Interviewer: The target is a Trm112 family protein from Candidatus Nitrosotenuis sp.

Target sequence: MNKKMMDMLVCPIDKHFPLELIEIKSKQDIVMEGALFCVKCARFYPIIEEIPIMLPDELRDKKQDMDFLKNNKNTLPQKIIKDAKPWHL

Starting nanobody, numbered sequentially along the chain: QVQLVESGGGLVQPRGSLRLSCAASGFIFSIINMSWYRQAPGKEREMVSTIGSDGSRTNYSDSVKGRFTISRDNAKNTVYLHMNSLKPEDTAVYYCNAKGLRENPWGQGTQVTVSS

Designer: Every structure and binding effect we discuss is computed rather than measured.

Interviewer: The first step is G52->S in the binder's CDR2, where the glycine only grazes target L55. Does that push predicted affinity up or down?

Designer: Neither, it seems. Serine rests against L55, but that small contact makes no clear difference here. The starting design remains the parent, our best so far.

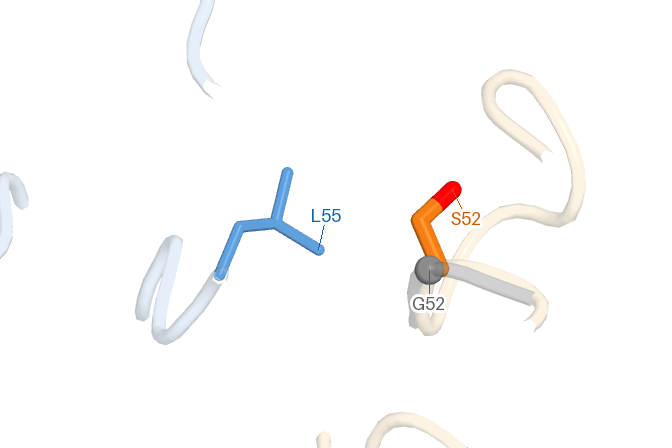
G52->S beside target L55, with the old side chain gray, the new one orange and target residues blue. The close-ups each come from a single predicted structure, whose polar contacts are dashed; the description keeps to bonds found in a majority of the models.

Interviewer: G55, also in CDR2, has no lasting contact with the target. Is modelled binding preserved with G55->S?

Designer: Yes, essentially preserved. Serine makes no lasting contact either, which probably explains the indifference. The parent stays.

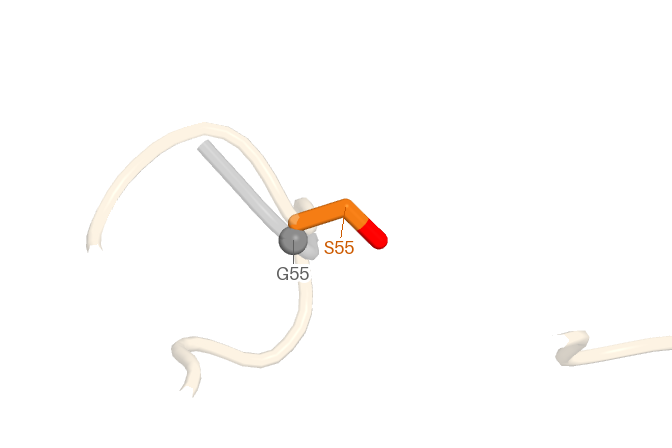
G55->S, with no target residue near enough to draw.

Interviewer: Next come I31->V and R57->W. I31 in CDR1 lies against target M5 and P52. R57 in CDR2 touches target L55 and L59, hydrogen-bonds to Q64 and the L59 backbone, and forms a salt bridge with D61. Is the pair predicted to bind better or worse?

Designer: Far worse, and no reliable binding arrangement emerges. Valine shortens a hydrophobic contact, while tryptophan lacks arginine's charge and much of its hydrogen bonding. Either could be responsible.

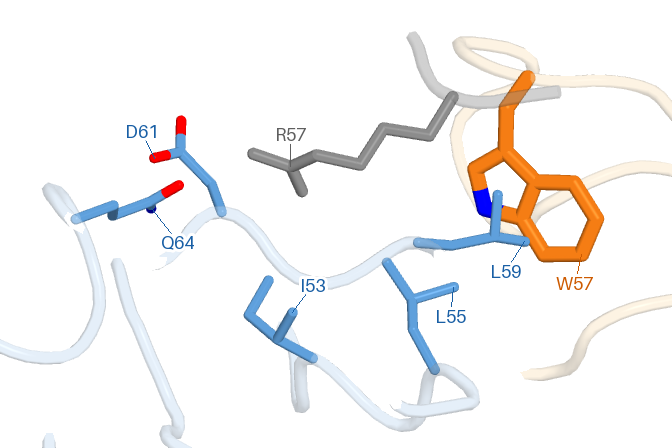
R57->W with target I53, L55, L59, D61 and Q64.

Interviewer: Back at the glycine grazing target L55, which way does G52->L move expected affinity?

Designer: Down. Leucine meets L55, and binder F27 and I32 gain contacts with target M8 and M5. Since serine is tolerated, the bulkier leucine may be nudging the binder into a less favorable position.

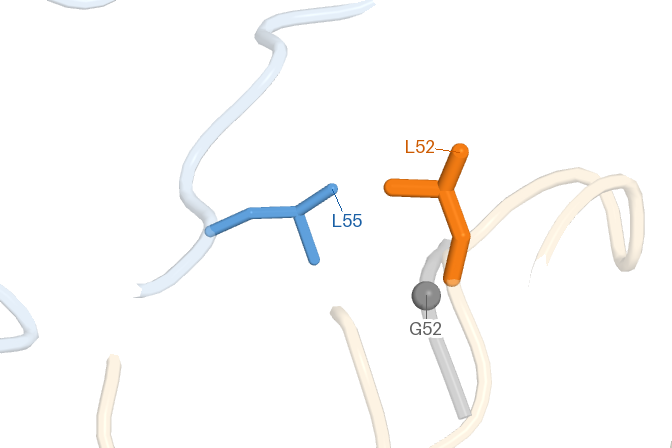
G52->L beside target L55.

Interviewer: S53 in CDR2 brushes target I51 and P52. Does predicted binding hold up with S53->F?

Designer: It holds, about level with the parent. The ring lies against target I51, I53 and L55, so there is room for it, but the added contact brings no evident benefit. It isn't carried forward.

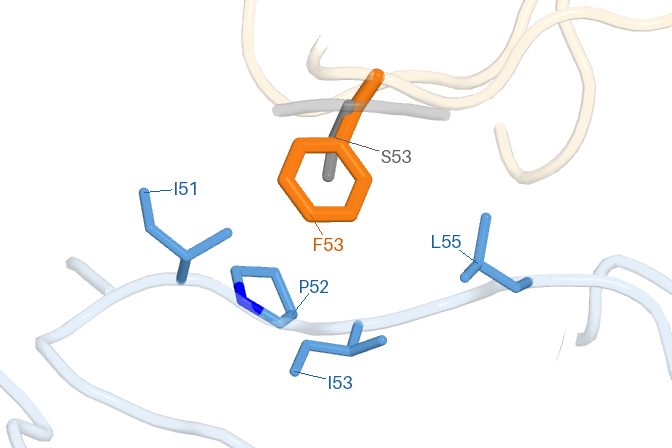
S53->F with target I51, P52, I53 and L55.

Interviewer: Consider N33->L with N59->I. N33 in CDR1 hydrogen-bonds to the backbone of target M54, and N59 in CDR2 touches target L59. Better or worse in the prediction?

Designer: Worse. Binder L33 contacts target L55 and P56, and I59 contacts target E58 and L59. Leucine's side chain cannot replace the hydrogen bond, a plausible cost, though the two substitutions aren't separated here.

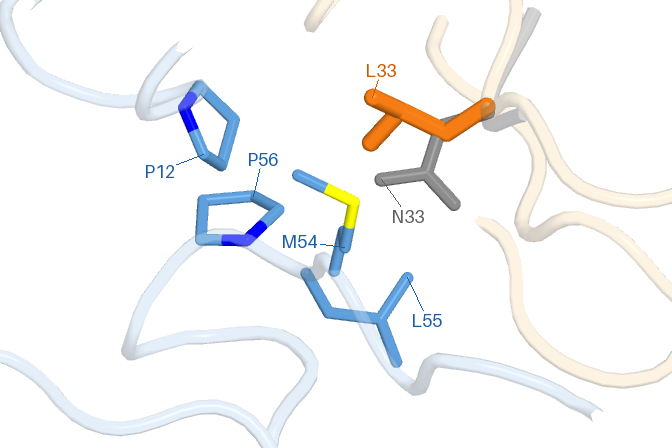
N33->L with target P12, M54, L55 and P56.

Interviewer: Now G52->S returns, at the grazing contact with target L55, alongside K99->I in CDR3. The lysine has no persistent target contact. Does computed affinity rise or fall?

Designer: It rises, and this becomes the parent. S52 rests against L55, and I99 reaches target P12. Serine alone changed little, so I suspect the isoleucine, whose hydrocarbon suits a proline ring, although it may need S52 as a partner.

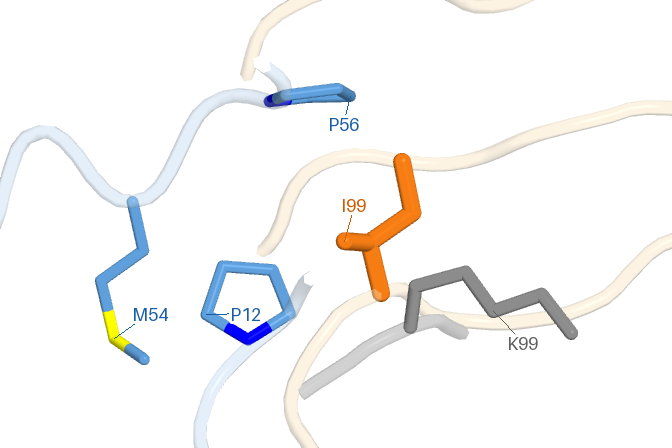
K99->I with target P12, M54 and P56.

Interviewer: In this parent, N33 touches target L55 as well as bonding to the M54 backbone, and R57 lies against target D61 in a salt bridge. Is modelled binding preserved with N33->I and R57->W?

Designer: No, it's greatly reduced. I33 touches target M54 and L55, and W57 touches target L55 and L59. Binder F27, I28 and I32 also gain contacts near the target's N-terminus. These apparently cannot make up for the lost hydrogen bond and salt bridge.

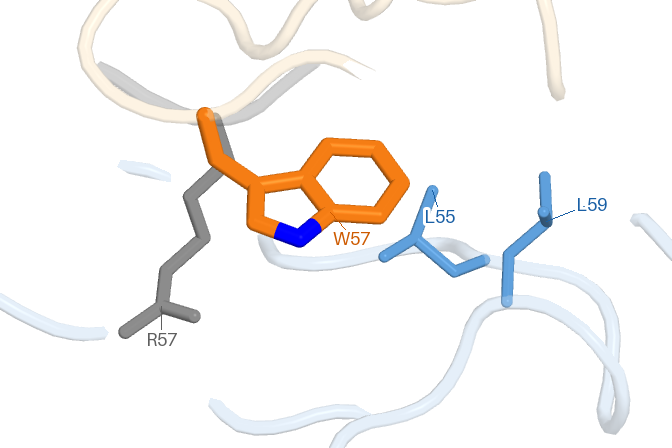
R57->W with target L55 and L59, the old binder overlaid on the new pose.

Interviewer: What about N59->I alone, where the asparagine touches target L59? Would you expect better or worse binding than the parent's?

Designer: Worse; predicted binding drops. Isoleucine still touches L59, so the contacts don't explain it. A hydrophobic neighbor doesn't guarantee that a hydrophobic replacement helps.

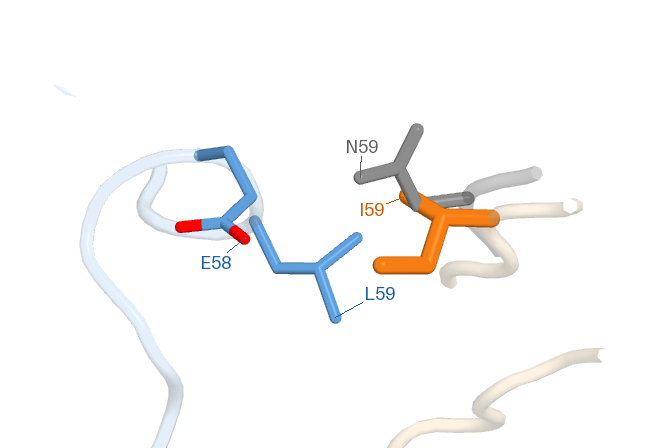
N59->I with target E58 and L59.

Interviewer: T58 in CDR2 only skims target L59. Does T58->W send predicted affinity up or down?

Designer: Up, and W58 joins the parent. Tryptophan also just skims L59, so direct contact doesn't account for the gain. It might influence how CDR2 sits, but that is speculation.

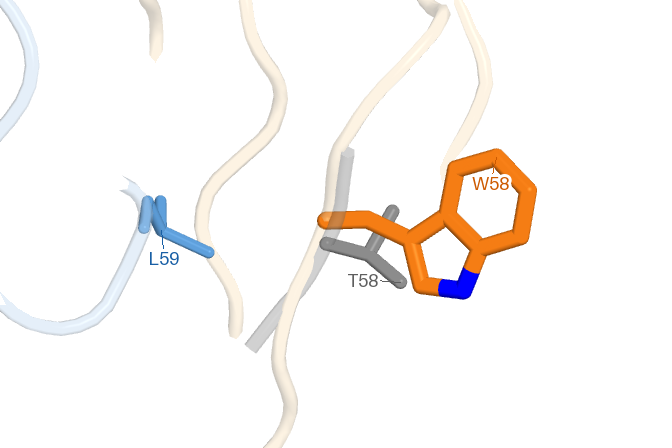
T58->W near target L59.

Interviewer: Next are I28->L and G100->K. I28 in CDR1 rests on target M5, and G100 in CDR3 makes a backbone-to-backbone hydrogen bond with target V10. Does computed binding survive?

Designer: It falls sharply, with no dependable placement of the binder. Glycine may allow a close backbone approach that lysine obstructs, but the reshaped side chain at 28 could contribute too.

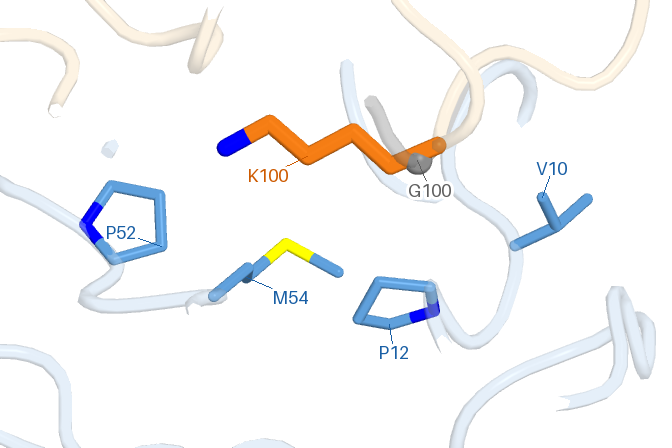
G100->K with target V10, P12, P52 and M54.

Interviewer: Binder N59, still against target L59, now gets N59->R. Is that modelled as better or worse?

Designer: Worse. Arginine touches target E58 and L59, with no salt bridge to the glutamate, and binder L101 picks up target M8. Both isoleucine and arginine lose here, so perhaps the compact, neutral amide simply fits best.

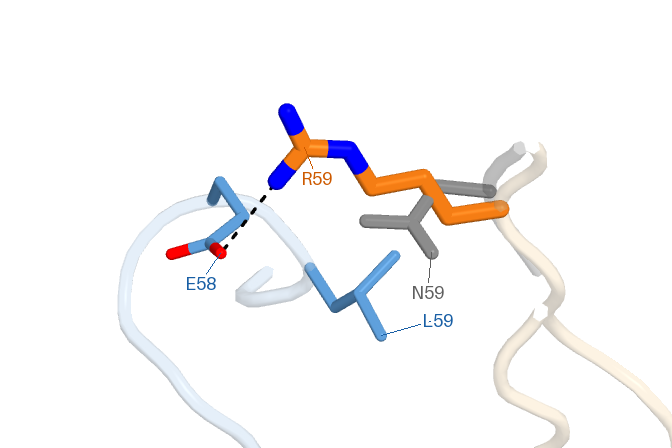
N59->R with target E58 and L59.

Interviewer: S52 rests against target L55, and S53 brushes target I51. Where do S52->G and S53->P together take expected affinity?

Designer: Down. G52 only grazes L55, and P53 skims target P52 and L55. Binder N33 also loses its bond to target M54 and its contact with L55. Changing the loop's backbone preferences may disturb how neighboring N33 meets the target.

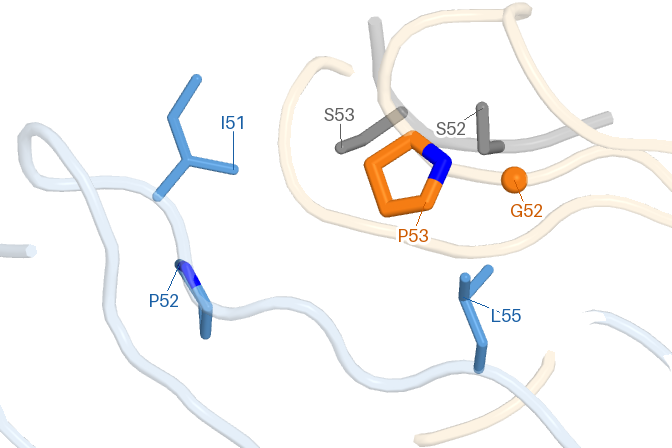
S52->G and S53->P with target I51, P52 and L55.

Interviewer: Take N33->Y with I99->M. N33 has that M54 backbone bond and L55 contact on the target, while I99 meets target P12. Is predicted binding preserved?

Designer: No, it's much reduced. Y33 lies against target I53 and L55 without the hydrogen bond, M99 contacts target P56 instead of P12, and binder I32 gains target M5. Two likely anchors go at once, so I can't divide the blame.

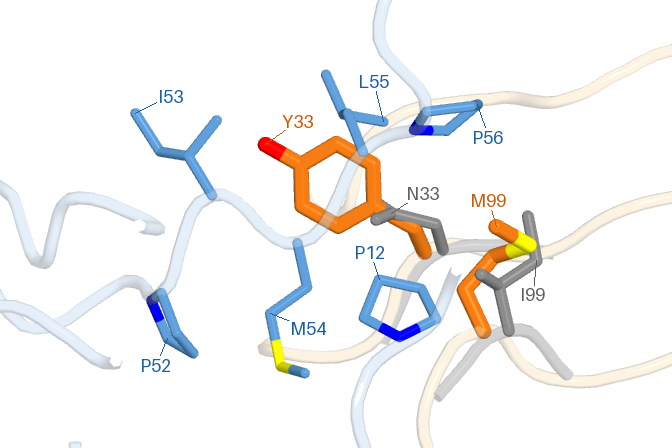
N33->Y and I99->M with target P12, P52, I53, M54, L55 and P56.

Interviewer: Then W58->T and I99->Q, replacing the tryptophan that skims target L59 and the isoleucine on target P12. Better or worse by prediction?

Designer: Far worse. T58 has no lasting contact, and Q99 only brushes target M54, L55 and P56. Binder S52 loses target L55, while L101 gains target M8. Reverting 58 undoes an earlier gain, and polar glutamine probably suits the P12 patch poorly.

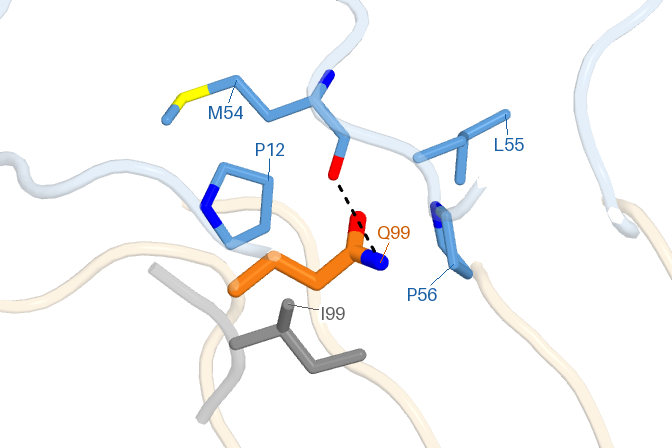
I99->Q with target P12, M54, L55 and P56.

Interviewer: Now S53->T with G55->S. S53 brushes target I51, and G55 has no regular contact. Up or down for modelled affinity?

Designer: Up, and both are kept. T53 settles against I51, while S55 still makes no lasting contact. Binder R57 gains target L55 but loses its D61 salt bridge, and L101 gains target M8. Threonine's extra methyl may suit I51, though it is never tested alone, and G55->S was neutral only in an earlier parent.

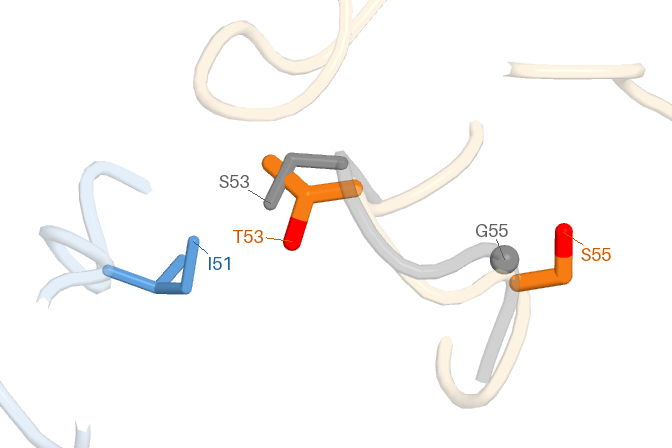
S53->T and G55->S with target I51.

Interviewer: Which design comes out best overall?

Designer: That last one, carrying G52->S, S53->T, G55->S, T58->W and K99->I. It is predicted to bind far better than the start, with a confidently modelled interface.

Final sequence: QVQLVESGGGLVQPRGSLRLSCAASGFIFSIINMSWYRQAPGKEREMVSTISTDSSRWNYSDSVKGRFTISRDNAKNTVYLHMNSLKPEDTAVYYCNAIGLRENPWGQGTQVTVSS

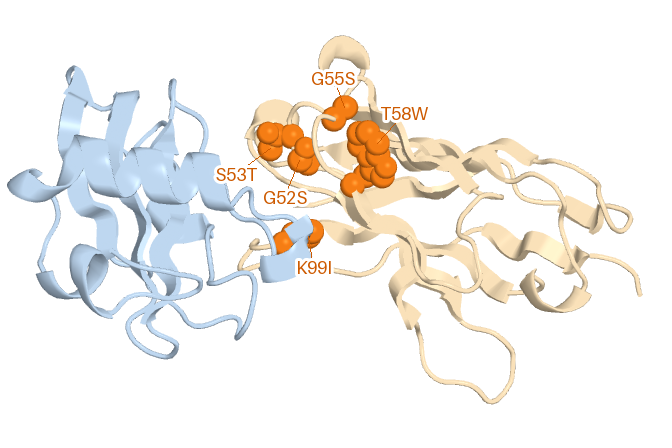
The final complex, with the target pale blue, the binder pale orange and side chains that differ from the start as orange spheres.

Interviewer: So what does this target want from a binder?

Designer: The predictions favor hydrogen bonds to its backbone, surrounded by well-fitted hydrophobic contacts. Binder N33 bonds to target M54, R57 to target L59 and R60, G100 to target V10, and R102 to target M8. R102 also lies against target M8, V10 and F17.

Around these, the favored design puts I28 and I31 on target M5, L101 on target M8 and I99 on target P12. Small side chains, S52 and T53, meet target L55 and I51, while T50 and N59 touch target L59. Tryptophan is favored at binder position 58, for unclear reasons.

The predictions argue against leucine at binder position 52 and isoleucine or arginine at 59. Every variant replacing N33, R57, G100 or I99 also fares worse, as does the one with proline at 53, though always with a second substitution present. Extra contacts alone are a poor guide, especially when they cost a backbone hydrogen bond.